Designing a minibinder against the sulfur reduction protein DsrE

The target is bacterial DsrE: MSGRMGRQTHFTVGWIIADIESALSRRESSVSPADETLHIDVPVELEEVKVVFSVASLTFEGDMPAVLFHLGIVAADATAWQASSHVVAVFHTNAGHVTLDDQAYNANRHVSTGNPYKPVLADLIAKGVHVELCGATARANGWRNADLIPGTRINRNAMARLTQLVQQGYVKISEA

The starting binder is: MSFIDIVLIEAAKEAAKKSGKPVGILLMKLAKKYDKYSERFKNIKSDDEFDKEYEKVVKELEK

Computed backbone of the complex, before any changes:
């Protein structure tokens, strides 16, 4: 029976993820008493979400870039409202590296561990967020379409794209 | 699932790729000390600091 030791190292990812979730739940169980009830005095519900984020650099809020958190909120709200959703994130200037696939990210950042933002961006793309890289930023860095996270698009340049979208009625949000 | 949860799971996957170990082993290692790893990112102020800390976490999980 000792010959089955090798099978003990095979795990399903689901079991491991459930273990992680259990650890997170234990942290959450220390949350404050029931008298800390939040009430929203100014409710918002939209039938259409039509927004473009201008992302010039990453500003960190706690343990994450603010823009990635805010994009997640916008996408989650659009889903919850069953709203028509037109969300565009335009990365430019000092934020272009966020859109790079692992090999190009490693070269640009001088690391060997790939793009740590990639799974979050992939999730946003899967949720319908249009992730774009400024064409001028791409040209300045020698990046081509194949260098980007799959599903990322290169626009003419960030300024022209932001202008186009605002003229089409998009609300513009600037994230540093 | 939070941003840092996603990032730490990706670090375990990267560690598995670099070490040749099964990803489940690295995910279990991450799960057992999750609070320790997640606390390292609480004071990150820049993408340079983020890259450095992420690389350290991947290297520690490799071991």
């Amino acid at each position: 029976m000792s010959g089955r030791m090798g099978r003990q190292t095979h795990f399903t990812v689901g079991w491991i993820i459930a273990d992680i979730e259990s650890a997170l739940s234990r942290r959450e169980s220390s949350v404050s008493p029931a008298d800390e009830t939040l009430h929203i005095d100014v409710p918002v519900e939209l039938e259409e979400v039509k927004v473009v984020f201008s992302v010039a650099s990453l500003t960190f809020e706690g343990d994450m870039p603010a823009v990635l958190f805010h994009l997640g909120i916008v996408a989650a709200d659009a889903t919850a409202w069953q709203a028509s959703s037109h969300v565009v994130a335009v990365f430019h200037t000092n934020a272009g590296h966020v859109t790079l696939d692992d090999q190009a990210y490693n070269a640009n950042r001088h690391v060997s561990t790939g793009n740590p933002y990639k799974p979050v961006l992939a999730d946003l793309i899967a949720k319908g967020v249009h992730v774009e890289l400024c064409g001028a930023t791409a040209r300045a860095n020698g990046w081509r379409n194949a260098d980007l996270i799959p599903g990322t698009r290169i626009n003419r340049n960030a300024m022209a794209r932001l202008t186009q979208l605002v003229q089409q009625g998009y609300v513009k949000i600037s994230e540093a | 699932m939070s941003f840092i949860d996603i990032v730490l799971i990706e670090a375990a996957k990267e560690a598995a790729k670099k070490s040749g170990k099964p990803v489940g082993i690295l995910l279990m290692k991450l799960a057992k000390k999750y609070d320790k790893y997640s606390e390292r990112f609480k004071n990150i102020k820049s993408d340079d600091e983020f890259d450095k800390e992420y690389e350290k976490v991947v290297k520690e999980l490799e071991k």

All structures and binding outcomes here are computational estimates, and none has been measured.

1. Problem: Binder I4, in helix 1, packs on target D63. Assume we swap I to T at position 4. Is binding predicted to drop? Solution: Yes, it is predicted to drop, so the starting design remains our baseline. T4 hydrogen-bonds to D63, but that bond may not repay the lost nonpolar packing.

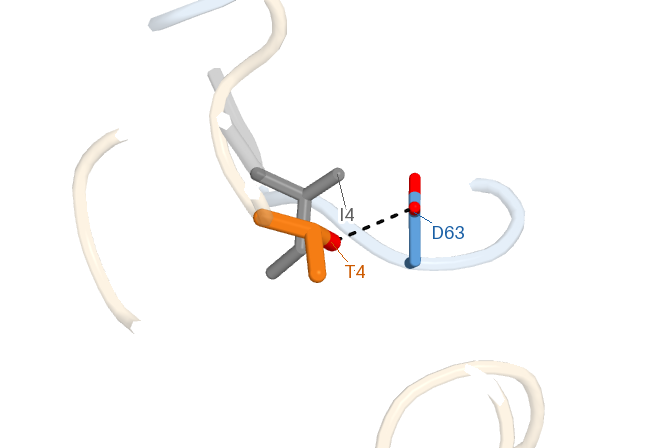
I to T at position 4 beside target D63, with the old side chain gray, the new one orange and target residues blue. Each close-up shows one of several predicted models, with close polar atoms joined by dashes; the description keeps to bonds found in a majority of the models.

2. Problem: Binder I6, in helix 1, rests on target P119 and V120. After I to M at position 6, is binding more or less avid? Solution: More avid, the prediction says, and this variant becomes the baseline. M6 keeps those contacts and reaches target D123. Its longer, flexible side chain probably covers more of this helical surface.

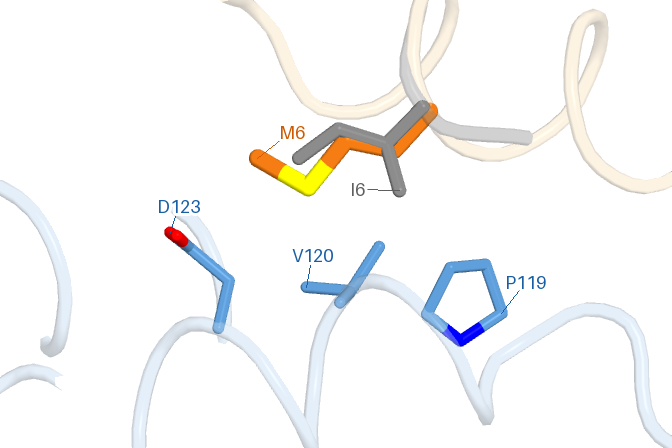
I to M at position 6, with target P119, V120 and D123.

3. Problem: Binder I4 touches target D63, E10 touches target P119, and I44, in a loop, touches target F60. Do I to T at position 4, E to Y at position 10 and I to A at position 44 together strengthen or weaken binding? Solution: Neither; predicted binding stays about the same, and the baseline stands. T4 hydrogen-bonds to D63, Y10 hydrogen-bonds to target D102 and packs on target K118 and P119, and A44 only grazes F60. Gains and losses may cancel.

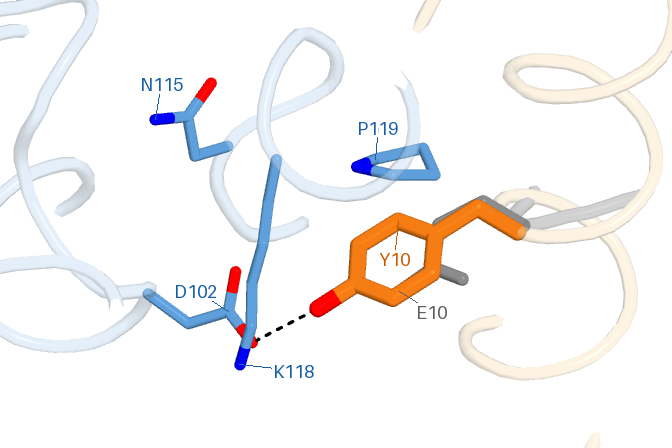
E to Y at position 10, with target D102, K118 and P119.

4. Problem: Binder L27, in helix 2, lies on target V13 and I16. In binder helix 3, F50 meets target F60, P116 and Y117, while E55 meets target V111, S112 and T113. After L to F at position 27, F to I at position 50 and E to R at position 55, how well does it bind? Solution: Probably far less well, so we keep the baseline. No reliable bound arrangement emerges. Reshaping hydrophobic contacts while reversing a charge may be too disruptive, but no single swap can be blamed.

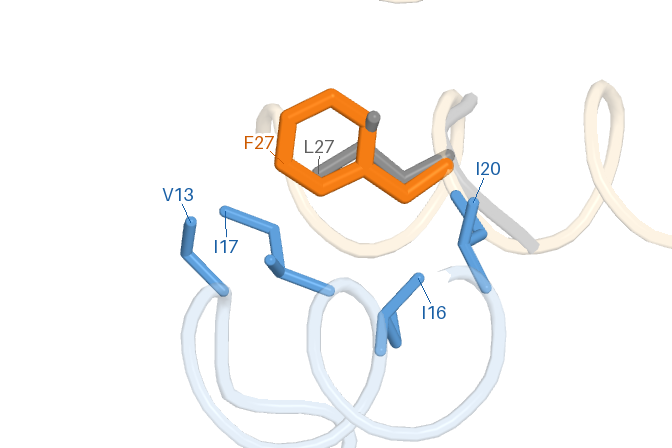
L to F at position 27, overlaid on the earlier pose, with target V13, I16, I17 and I20.

5. Problem: In helix 3, binder D47 hydrogen-bonds to target H97, D51 bonds to target Y105 and R109, and Y54 packs on target T113 and P116. Is the interaction likely to be reinforced by D to E at positions 47 and 51 with Y to I at position 54? Solution: No, it is likely to be badly undermined, and the variant is dropped. E47 adds hydrogen bonds to target Y105 and Y117 and a salt bridge to R109, while E51 and I54 keep similar partners. These contacts do not explain the fall, and more bonds need not mean a better design.

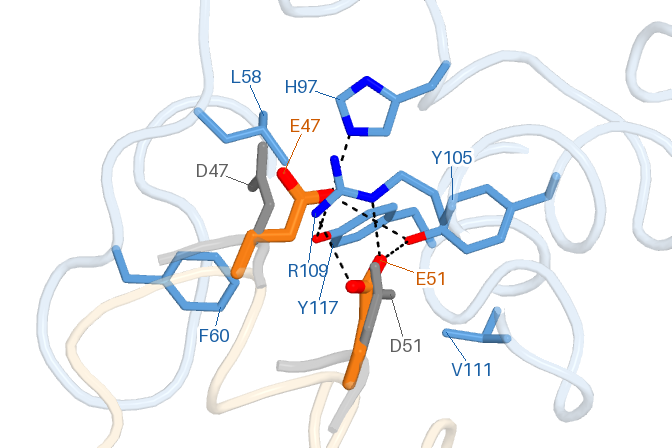
D to E at positions 47 and 51, with target H97, Y105, R109 and Y117.

6. Problem: Binder E10 rests on target P119. If we swap only E to Y at position 10, does the binder hold on any differently? Solution: Not really; predicted binding is much as before, and E10 stays. Y10 again bonds to target D102 and packs on target K118 and P119. Perhaps those contacts merely offset the cost of shedding water.

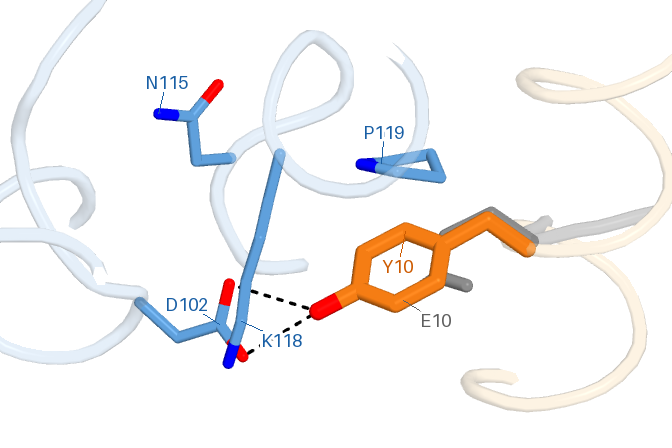
E to Y at position 10, with target D102, N115, K118 and P119.

7. Problem: Binder I9 grazes target I20, binder S46 grazes target F60, and binder F50 packs on target F60, P116 and Y117. Assume I to M at position 9, S to M at position 46 and F to L at position 50. Is binding predicted to drop? Solution: Yes, a drop is predicted, and the baseline stands. Both methionines remain marginal, and L50 keeps the same partners. Leucine may fill this aromatic patch less well, though its effect is not isolated.

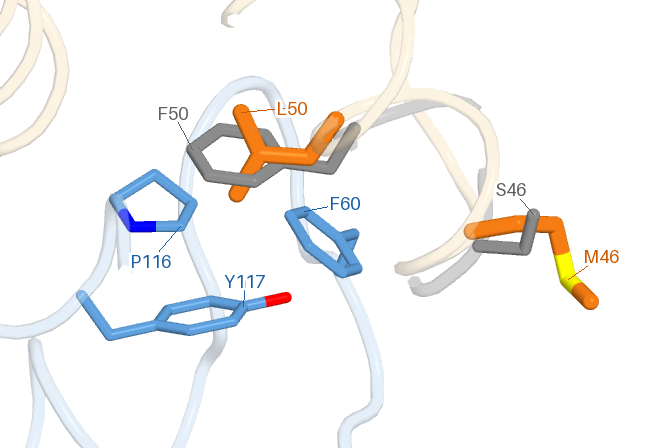
F to L at position 50 and S to M at position 46, with target F60, P116 and Y117.

8. Problem: Binder K18 hydrogen-bonds to the backbone of target S112 and packs on target T113. In binder helix 2, G24 skims target I16, and K42 skims target G62 and D63. After K to V at position 18, G to I at position 24 and K to Q at position 42, is binding more or less avid? Solution: Much less avid in the model, so none is kept. Q42 packs on D63, but V18 and I24 make no lasting target contact. Losing the lysine's bond, or crowding the glycine's space, could be responsible.

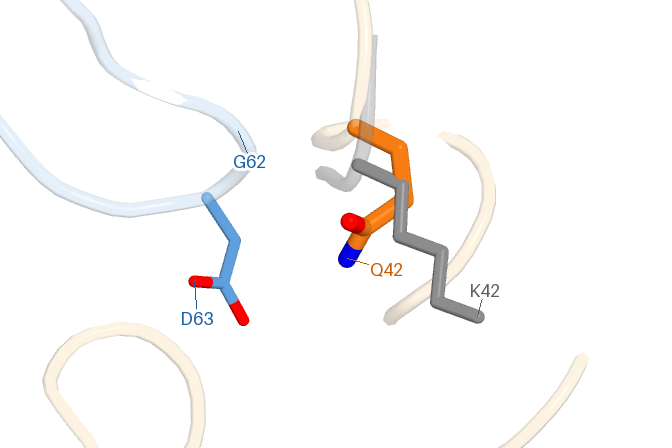
K to Q at position 42, with target G62 and D63.

9. Problem: Binder K42 skims target G62 and D63, binder D47 meets target L58 and H97, and binder V58 rests on target T113. Do K to R at position 42, D to E at position 47 and V to L at position 58 strengthen or weaken binding? Solution: They are predicted to weaken it greatly, and we discard them. E47 and L58 keep their partners, while R42 sits near target R27, where like charges may repel. E47 also appears in variant 5, making it another suspect.

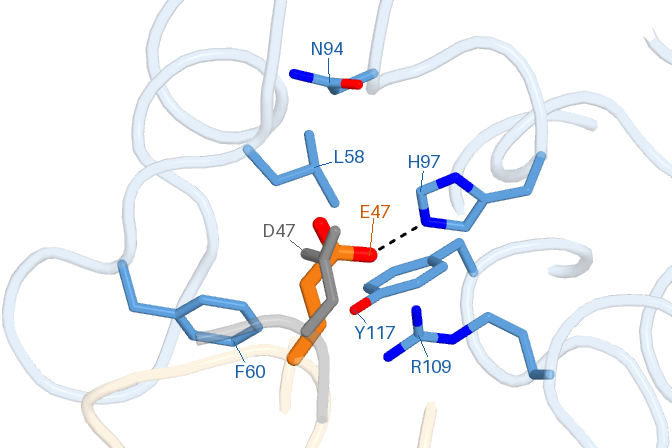
D to E at position 47, with target L58, H97 and R109.

10. Problem: Binder G24 only brushes target I16. After G to E at position 24 alone, how well does it bind? Solution: Probably far less well, so glycine stays. E24 finds no stable target partner. Since isoleucine here also accompanies a large loss, the position may lack room for a sizeable side chain.

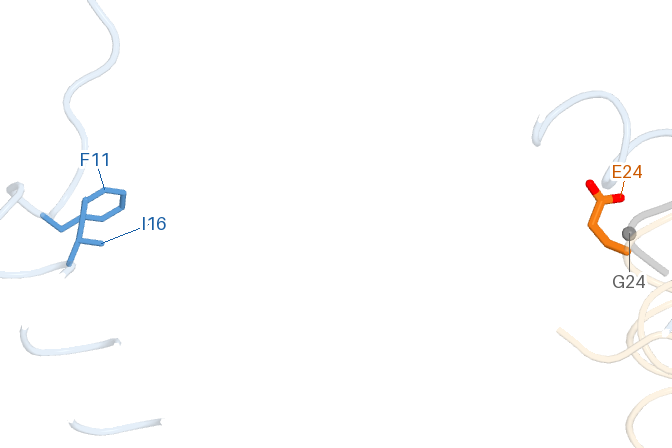
G to E at position 24, with target F11 and I16.

11. Problem: Binder D35, in helix 2, forms a salt bridge with target R27. Is the interaction likely to be reinforced by D to N at position 35? Solution: No, it is likely left as is, and so is the baseline. The bridge disappears with nothing replacing it, which suggests that it contributes little.

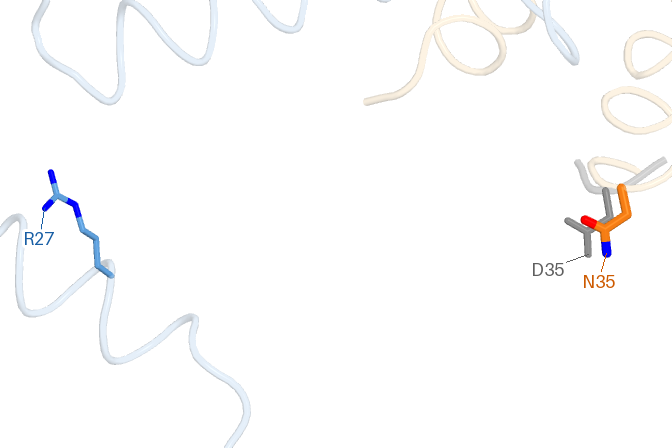
D to N at position 35, with target R27.

12. Problem: Binder E14, in helix 1, packs on target T113 and lies near the like charge of target D102. If we swap E to D at position 14, does the binder hold on any differently? Solution: Yes, it is predicted to lose much of its hold, and the swap is rejected. The model finds no convincing placement. Aspartate keeps the charge, has less reach and suits helices less well, any of which may matter.

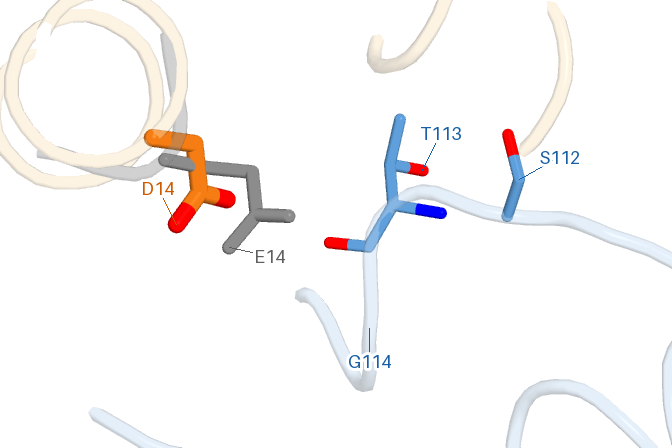
E to D at position 14, with target S112, T113 and G114.

13. Problem: Binder E14 sits by target D102 and T113, binder D35 pairs with target R27, and binder E39 has no lasting target contact. Assume E to Q at position 14, D to E at position 35 and E to K at position 39. Is binding predicted to drop? Solution: No, it is predicted to rise, and all three swaps enter the baseline. Q14 keeps T113 and hydrogen-bonds to D102, binder K18 gains a side-chain bond to target S112, and neither E35 nor K39 engages the target steadily. Turning repulsion into a bond at the same length is a plausible cause, though Q14 is not tested alone.

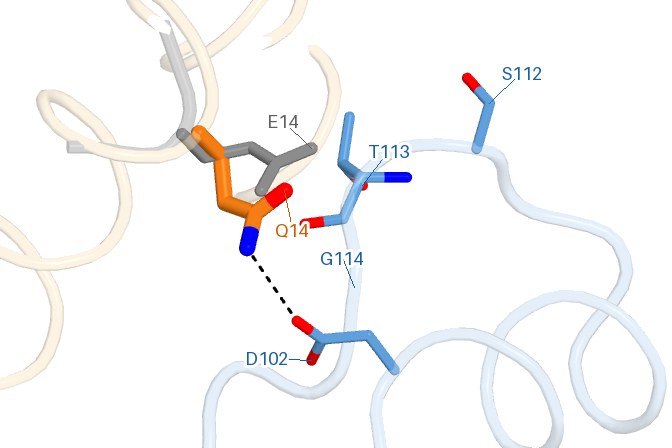
E to Q at position 14, with target D102, S112 and T113.

14. Problem: In this baseline, binder E10 packs on target P119 and lies near acidic target D102. After E to Y at position 10, is binding more or less avid? Solution: Apparently neither; predicted binding looks unchanged, and we keep E10. Y10 bonds to D102 and packs on it, target K118 and P119. The contacts do not explain why removing this like charge brings no gain.

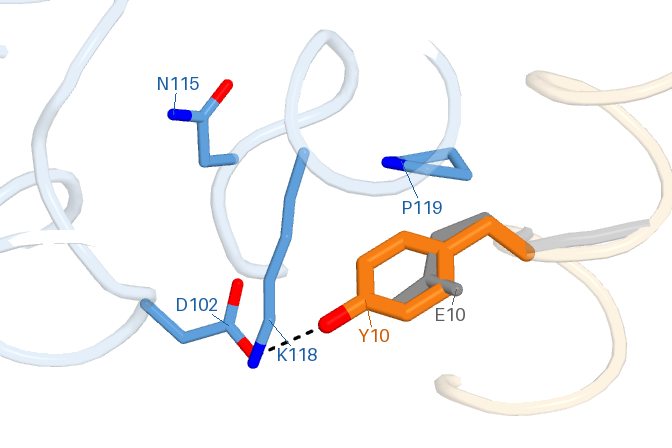
E to Y at position 10, with the old binder overlaid on the new pose, beside target D102, K118 and P119.

15. Problem: Binder D47 hydrogen-bonds to target H97. Does D to W at position 47 strengthen or weaken binding? Solution: It is predicted to weaken it severely, so D47 stays. No dependable complex emerges. Together with the glutamate variants, this suggests a site that prefers a short polar side chain.

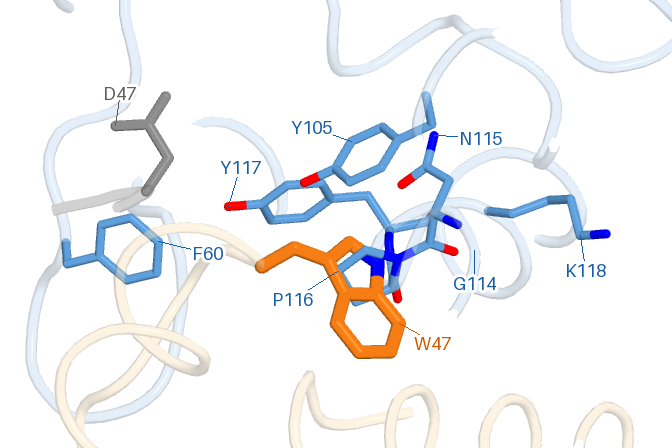
D to W at position 47, overlaid on the earlier pose, with target F60, Y105, P116 and Y117.

16. Problem: Binder E10 lies by target D102 and P119. In the binder's loop, N43 has no regular target partner and I44 packs on target F60. After E to Y at position 10, N to K at position 43 and I to A at position 44, how well does it bind? Solution: Probably less well, and the baseline stands. Y10 repeats its contacts, K43 finds none, and A44 barely reaches F60. Since Y10 alone is neutral, the loop swaps are the likelier cause, although variant 3 tolerates A44.

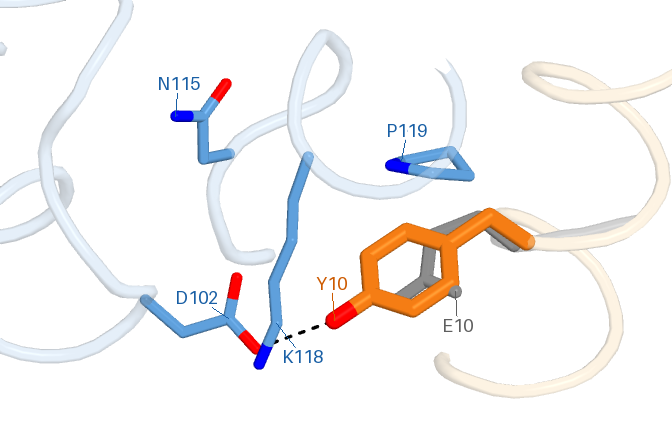
E to Y at position 10, with target D102, K118 and P119.

17. Problem: Binder L26, in helix 2, makes no persistent target contact. Is the interaction likely to be reinforced by L to M at position 26? Solution: No, it is likely unchanged, and L26 stays. M26 does not engage the target either, so this conservative swap probably leaves the interface undisturbed.

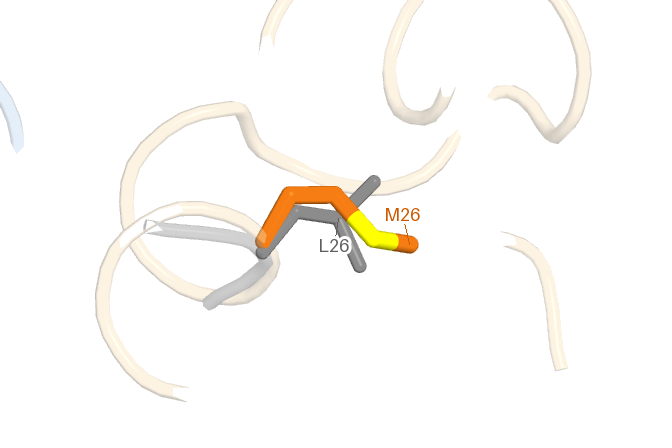
L to M at position 26, with the old binder overlaid on the new pose and no target residue near enough to draw.

18. Problem: Binder Y54 packs on target T113 and P116. If we swap Y to H at position 54, does the binder hold on any differently? Solution: Yes, its predicted hold is far weaker, so Y54 stays. H54 touches the same residues, but binder K18 loses its side-chain bond to target S112. Histidine, like isoleucine in variant 5, may cover this loop less fully than tyrosine's broad ring.

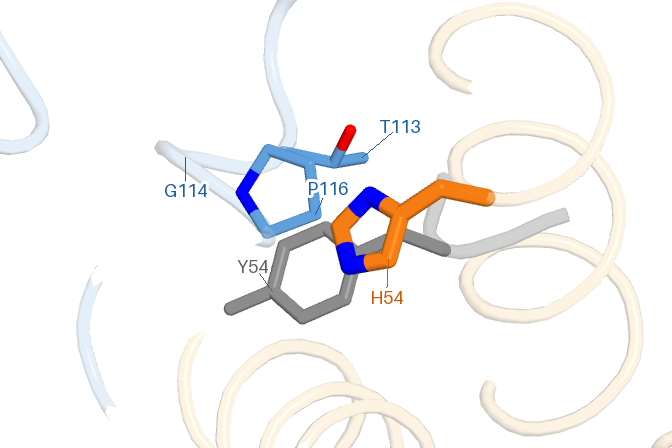
Y to H at position 54, with target T113, G114 and P116.

The best design is variant 13, which carries I to M at position 6, E to Q at position 14, D to E at position 35 and E to K at position 39. It is predicted to bind far better than the starting design, with a confidently modelled interface.

Its sequence is: MSFIDMVLIEAAKQAAKKSGKPVGILLMKLAKKYEKYSKRFKNIKSDDEFDKEYEKVVKELEK

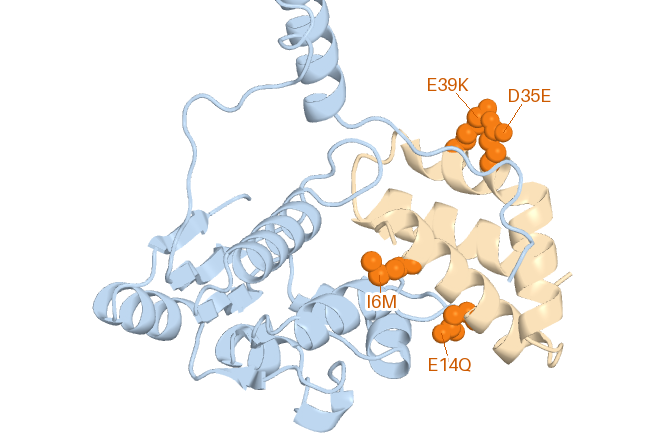
The final complex, with the target pale blue, the binder pale orange and the changed side chains as orange spheres.

What does this target want? The predictions favor broad hydrophobic packing from binder helices 1 and 3. Binder F3, never varied, covers target D63 to P65, L68, Y117 and V120. Position 6 favors a long, flexible side chain against target P119, V120 and D123. Large aromatics appear to suit position 50, against target F60, P116 and Y117, and position 54, against target T113 and P116.

Around that packing, the predictions favor well-fitted polar groups: probably a neutral amide at position 14 facing target D102, and a short acid at position 47 facing target H97. The best design also retains binder D48 and D51 against target R109, and binder K18 and E55 along the target loop at S112 and T113.

The predictions argue against bulk at positions 24 and 47, aspartate at 14, and smaller side chains at 54. Extra contacts from position 10 and the salt bridge from position 35 appear to add little.